The target is the Antitoxin Xre/MbcA/ParS-like toxin-binding domain-containing protein from Rhodobacterales.

Target sequence: MDYRRCFAKRWRDFVCGNFRSPAHVAYVFDVDPKTAQNWWEGTNAPQGWVIARAISNEEIGPALIRHLGGQA

Starting nanobody (VHH), numbered sequentially along the chain: EVQLVESGGRLVRTGGSLRLSCAASGFTDGDFIAGWFRQAPGKEREVVAAIYISHGQTTHASFVKGRFTISRDNAKNTVYLQMNSLKPEDTAVYYCAAFEPTSDLIGYRYLYWGQGTQVTVSS

Backbone model:
Amino acid sequence: MDYRRCFAKRWRDFVCGNFRSPAHVAYVFDVDPKTAQNWWEGTNAPQGWVIARAISNEEIGPALIRHLGGQA
Amino acid sequence: EVQLVESGGRLVRTGGSLRLSCAASGFTDGDFIAGWFRQAPGKEREVVAAIYISHGQTTHASFVKGRFTISRDNAKNTVYLQMNSLKPEDTAVYYCAAFEPTSDLIGYRYLYWGQGTQVTVSS
């Protein structure tokens, strides 16, 4: 499997597990609904500024780091 | 080969301060996300803090907010955790972890862990 598709799936797992819907993702990250839908479906990985924004967010940041650091 | 080496853990009194260091080597690109985790006996490993090296963005768990600060020294490829106002419940093994992204954020290639450093806070 392509490395890019592997991370897109990991990002999908994060957003699906921590957000209520693609619309919720789009709102929190201030991105187009199509971008949020692509993340939700696991077709695209996020850009660096998305990751930086997620890390700086007080609620999302710890959740993302927990997700990246292993499991469950 | 990526290696992470933690140091600085020791016995300190309640109310004391301690700085942990995580020396990183072997990254192809100098950009990564570094994090501090901790695990106390009988508890699950939990996030303490993290920093996105290239952007400088940080996050801290709510239970350490105001007491612990993550920082970096890019010249030394070293990440620090400054721990102030230590409490007995901060007693744990502290682990450094790193996530190596690509510059285009196509994905994270690897997750790396250090060996851990013991912090013990006495009454």

However plausible, the structures and binding effects described here are computed, not measured.

## Trial 1: F99W

Binder F99, in CDR3, rests against target L68 and G69. Replacing it with tryptophan leaves computed binding about level, so the starting design remains the current lead. W99 keeps target L68 and trades G69 for I65, apparently an even exchange.

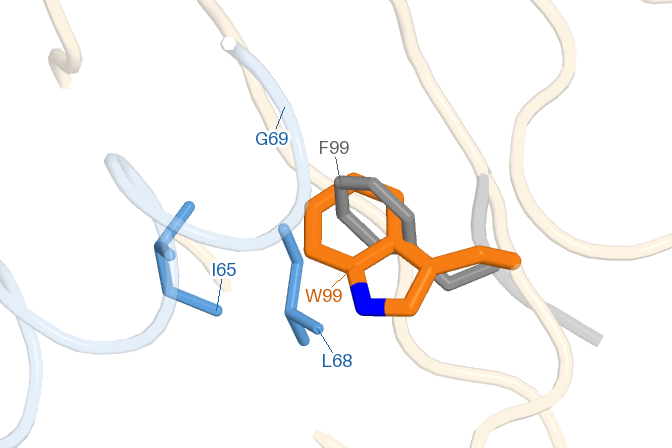
F99W beside target I65, L68 and G69, with the old side chain gray, the new one orange and target residues blue. Here and below, any dashes link polar atoms that lie close in one sampled model; the text follows the consensus of the predictions, so the two can differ.

## Trial 2: T58N

Asparagine replaces T58 of CDR2, which only grazes target I55 and S56. The predicted effect is negative, and the mutation is dropped. The variant cannot be placed reliably on the target. Such faint contacts do not explain this, though the branched threonine may support the local backbone.

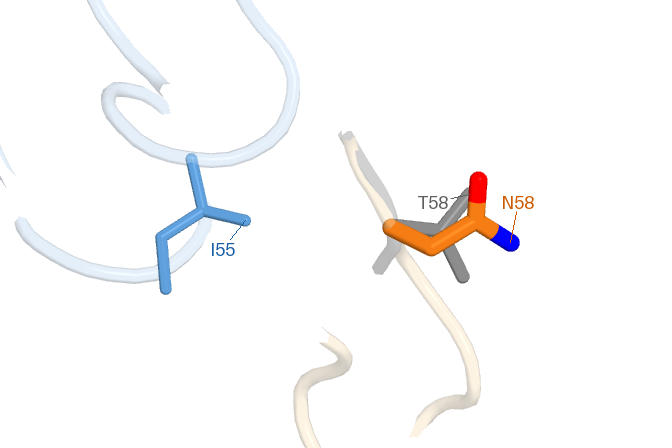
T58N shown with target I55.

## Trial 3: Y52E/R109A

In the binder, Y52 of CDR2 covers target I51, A52 and I55, while R109 of CDR3 brushes target Y3. The double mutation is disfavored by the calculation and is not kept. No dependable pose emerges. A charged glutamate probably suits this nonpolar helix face poorly, but the two mutations are not separated here.

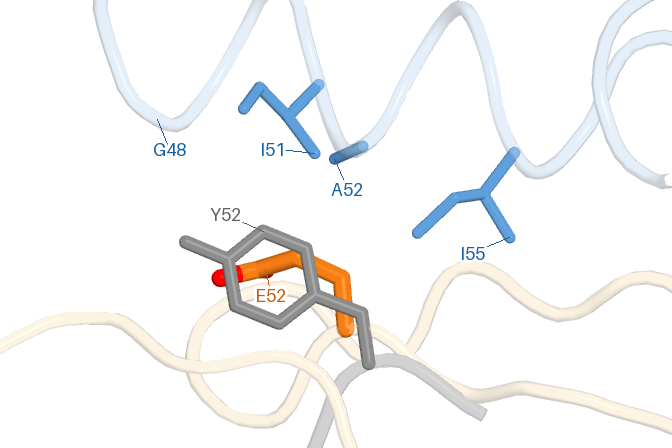
Y52E with target G48, I51, A52 and I55.

## Trial 4: Y52F

This mutation removes only the hydroxyl from binder Y52, which lies on target I51, A52 and I55. Computed binding goes down, and tyrosine stays. The binding mode becomes uncertain, suggesting that the ring alone is not enough, although no modelled hydrogen bond explains the hydroxyl's value.

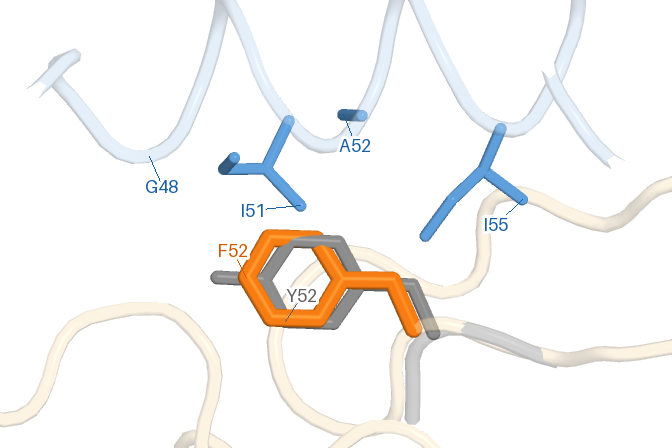
Y52F with target G48, I51, A52 and I55.

## Trial 5: L111V

L111, late in CDR3, touches target G69 and is shortened to valine. The mutation is predicted to boost binding, and the variant becomes the current lead. V111 has no lasting target contact, but binder P101 now meets target F7 and I51, and binder Y110 reaches target R10. The benefit may therefore be indirect, arising from how CDR3 settles.

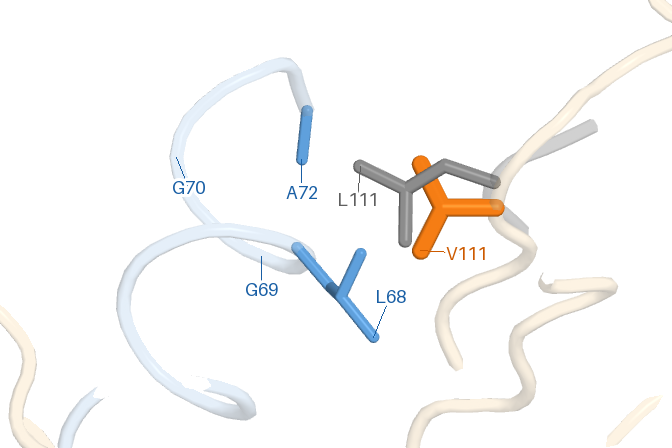
L111V near target L68, G69, G70 and A72.

## Trial 6: P101L

Leucine replaces P101 of CDR3, which sits against target F7 and I51. Computed binding goes up, so P101L joins L111V in the current lead. L101 keeps both partners, and binder I33 gains target I65. A longer, more flexible nonpolar side chain plausibly fits this hydrophobic patch more closely.

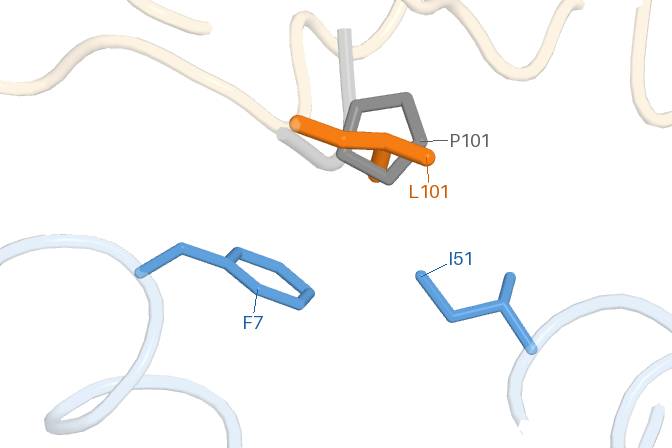
P101L with target F7 and I51.

## Trial 7: Y52A/S103A

Binder Y52 now spans target G48, I51, A52 and I55, whereas S103 in CDR3 has no regular partner. Changing both to alanine is predicted to destabilize the complex, and neither is retained. A52 of the binder reaches only target A52, and binder A103 stays unengaged. The pose shifts, with binder F37 losing target G69 and binder L101 exchanging target F7 for G48. Loss of the ring is a plausible cause, though it is not isolated.

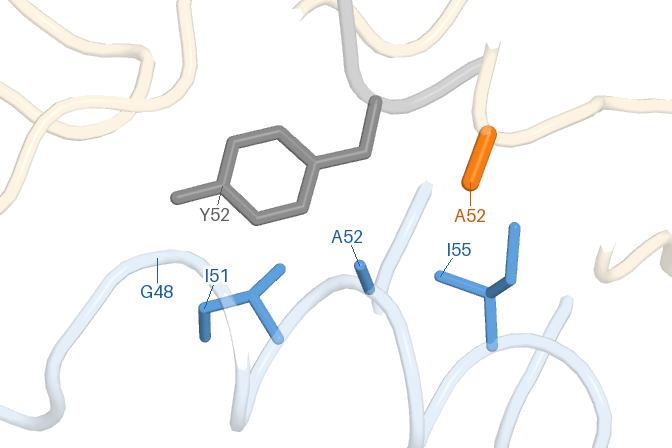
Y52A with target G48, I51, A52 and I55.

## Trial 8: V111L

Binder V111, which stays clear of the target, reverts to leucine. The predicted effect is neutral, and the current lead keeps valine. L111 only skims target L68. Valine's earlier advantage seems to depend on the rest of the loop, and may fade once binder L101 is present.

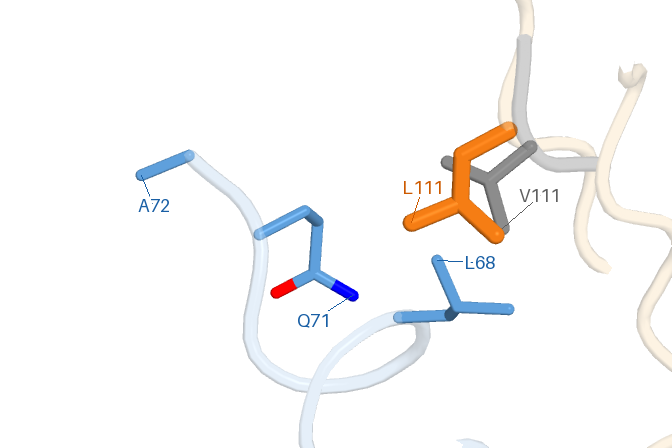
V111L near target L68, Q71 and A72.

## Trial 9: L105P/R109L

Both mutations fall in CDR3, where L105 touches target M1 and R109 has no persistent contact. The predicted effect is strongly positive, and both enter the current lead.

In a shifted pose, binder P105 lies on target A45 and Q47, and binder L109 on target F7 and L68. Binder D104 meets target Q47 and hydrogen-bonds to the backbone of target G48, while binder L101 releases target F7 and I51. Proline may stiffen the loop as leucine covers nonpolar surface, but the gain belongs to the pair.

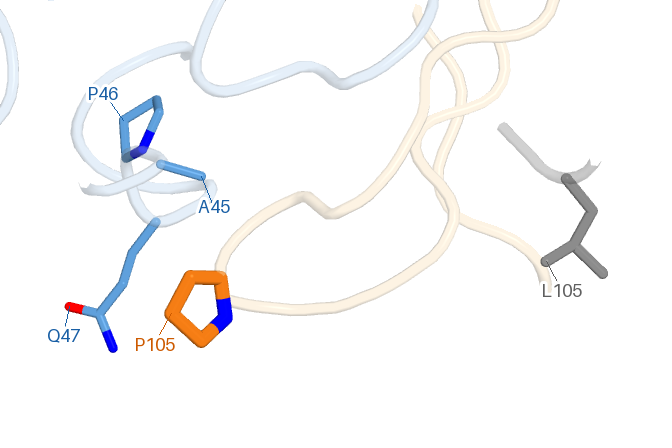
L105P with target A45, P46 and Q47, the old binder overlaid on the new pose.

## Trial 10: L109P

Proline replaces binder L109, the CDR3 residue bridging target F7 and L68. Computed binding falls sharply, so leucine is kept. P109 holds neither partner, the pose moves, and binder D104 leaves target Q47 and G48. Proline probably lacks the reach for this hydrophobic surface and may also distort the loop.

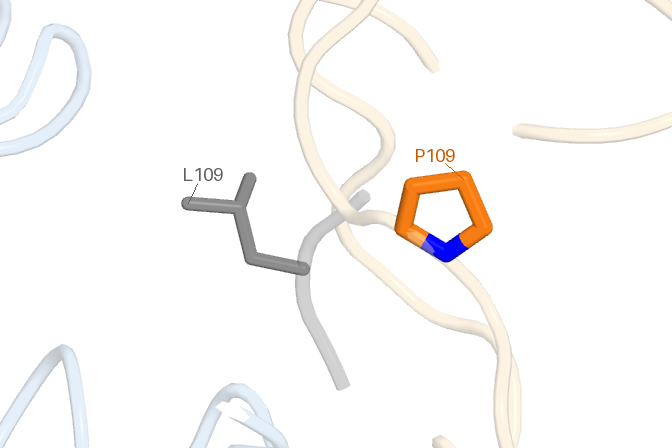
L109P with the old binder overlaid on the new pose and no target residue close enough to draw.

## Trial 11: I106G

I106 in CDR3 nestles against target F7 and I51 and forms a backbone-to-backbone hydrogen bond with target P46. Glycine here is predicted to diminish binding and is set aside. G106 keeps none of these interactions, although binder L109 gains target R10 and a backbone bond to target R5. The isoleucine side chain likely anchors the loop so that its own backbone can pair with the target.

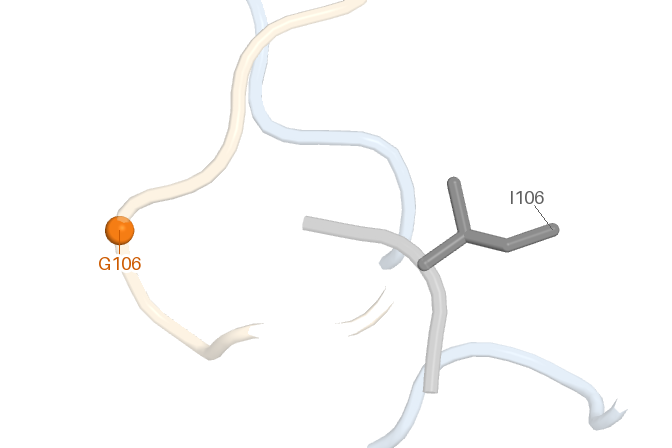
I106G with the old binder superposed on the new pose and no target residue within drawing range.

## Trial 12: T102P

T102 of CDR3, which has no stable target contact, becomes proline. Computed binding is essentially unchanged, and the current lead stands. Binder P102 and L101 both pick up target F7, while binder D104 loses target Q47 and G48. The gains and losses may simply cancel.

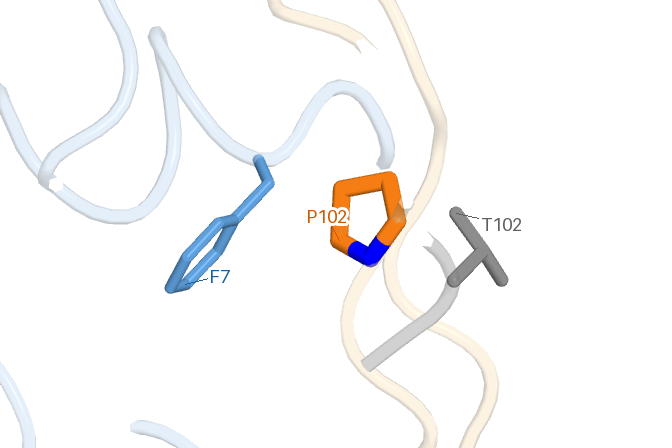
T102P beside target F7.

## Trial 13: I33R

Arginine takes the place of I33 in CDR1, which leans on target I55. The calculation strongly disfavors it, and isoleucine stays. No trustworthy pose is found, probably because a long, charged side chain is hard to bury against this nonpolar surface.

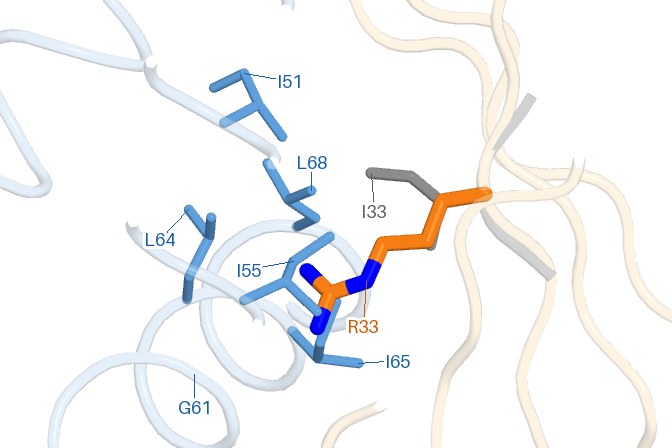
I33R overlaid on the earlier design's pose, with target I51, I55, G61, L64, I65 and L68.

## Trial 14: H55A

H55 of CDR2 contacts target A52 and is trimmed to alanine. The predicted effect is negative, so histidine remains. Binder A55 no longer holds the target, and binder T59 and D104 lose their hydrogen bonds to the target backbone. The histidine ring may help seat CDR2 along the helix.

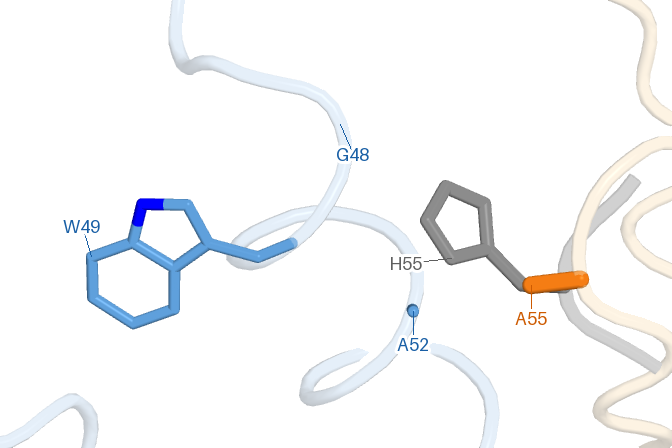
H55A with target G48, W49 and A52.

## Trial 15: Y52L

Leucine replaces binder Y52, which extends across target G48, I51, A52 and I55. This is predicted to destabilize the complex and is not carried forward. L52 retains only target A52 and I55, and binder H55 and Q57 lose target A52 and S56, respectively. Since phenylalanine also falls short, the site seems to need tyrosine's full shape or polar tip as well as hydrophobicity.

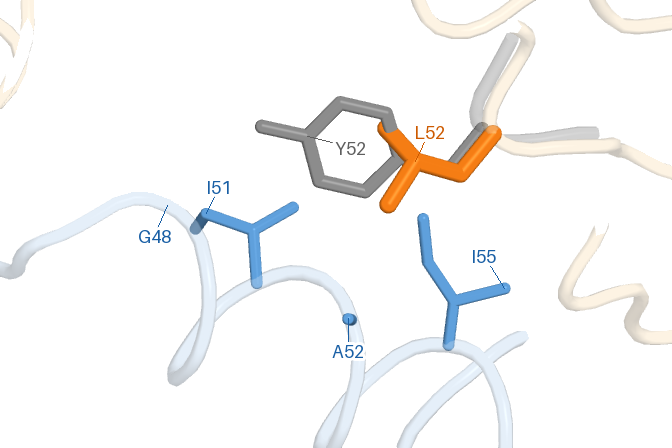
Y52L with target G48, I51, A52 and I55.

## Trial 16: T59S/F99I

T59 of CDR2 touches target I55 and G61 and hydrogen-bonds to the I55 backbone, while F99 of CDR3 covers target L68 and G69. With both mutated, computed binding drops steeply, and the current lead is unchanged. Binder S59 loses the hydrogen bond and merely brushes target I55, G61 and P62. Binder I99 keeps only target L68. Both smaller residues probably loosen the fit, in unknown proportions.

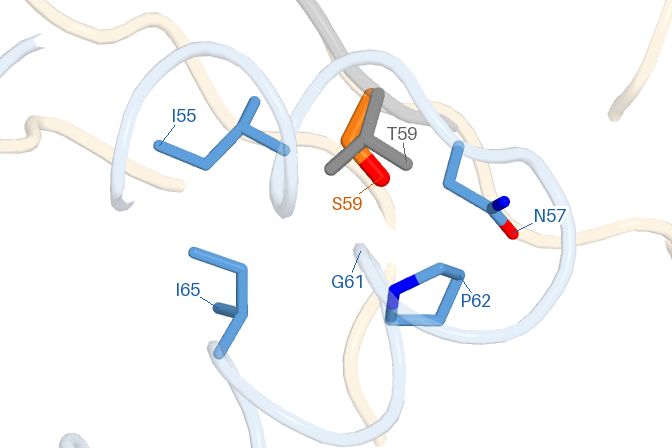
T59S with target I55, N57, G61, P62 and I65.

## Trial 17: I106S/Y108V

In CDR3, I106 engages target F7, I51 and P46, and Y108 lies along target R5 and C6. The paired mutation is predicted to diminish binding greatly and is discarded. Binder S106 and V108 each just graze target C6, and binder D104 and P105 lose contacts too. Removing two bulky side chains likely unseats this stretch of the loop.

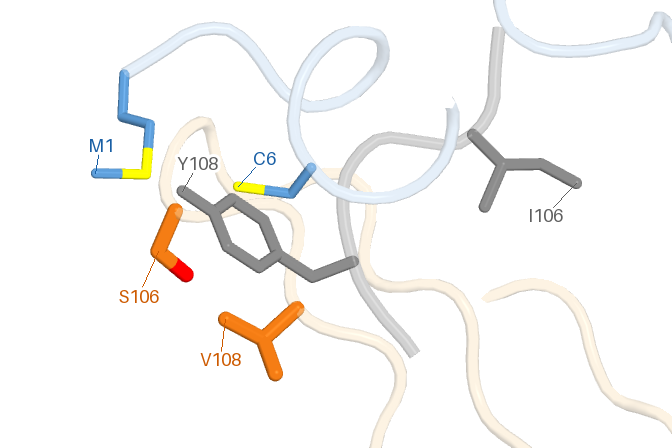
I106S/Y108V with target M1 and C6, the old binder overlaid on the new pose.

## Trial 18: I106S

Serine alone now replaces binder I106, the partner of target F7, I51 and P46. Computed binding goes down, and isoleucine is retained. S106 again makes only a glancing contact with target C6. As with glycine, a hydrophobic anchor appears to be missing. The loss is milder than with I106S/Y108V, which suggests that Y108V adds a penalty in that pair.

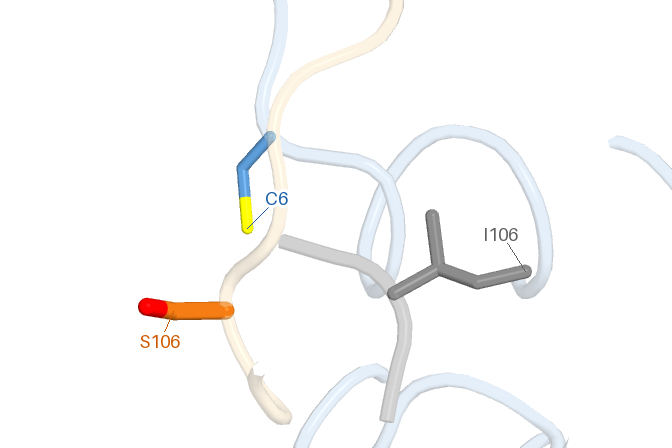
I106S with target C6, the old binder overlaid on the new pose.

## What the predictions favor

The best design overall carries P101L/L105P/R109L/L111V. Its predicted binding is far better than that of the start, and its interface is modelled with confidence.

Final sequence: EVQLVESGGRLVRTGGSLRLSCAASGFTDGDFIAGWFRQAPGKEREVVAAIYISHGQTTHASFVKGRFTISRDNAKNTVYLQMNSLKPEDTAVYYCAAFELTSDPIGYLYVYWGQGTQVTVSS

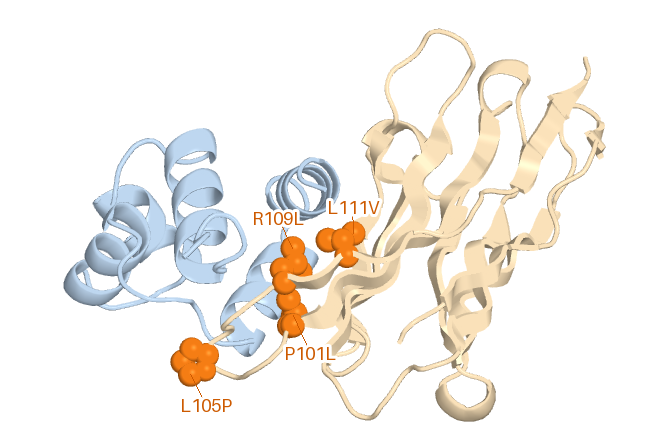
The whole final complex, with the target pale blue, the binder pale orange and side chains that differ from the start as orange spheres.

The predictions favor mostly nonpolar cover for the target's helices. Along target G48 to S56, that means a hydrophobic I33, tyrosine at 52 and histidine at 55 in the binder, with its T59 bonding to the target backbone. Binder F37, V47, A50, F99 and W113 cover target I65 to G69, and binder position 99 accepts either phenylalanine or tryptophan.

In CDR3, the calculations prefer P105 together with L109, and bulky aliphatic side chains at both 106 and 109 to meet target F7, I51 and L68. Binder Y108 adds a ring against target R5 and C6, while the backbones of binder I106 and G107 pair with target P46 and F7. Binder positions 102 and 111 appear more tolerant.

The predictions argue against arginine at binder position 33, any tested replacement for its Y52, alanine at 55, asparagine at 58, a small residue at 106, proline at 109, and shrinking 59 and 99 or 106 and 108 together.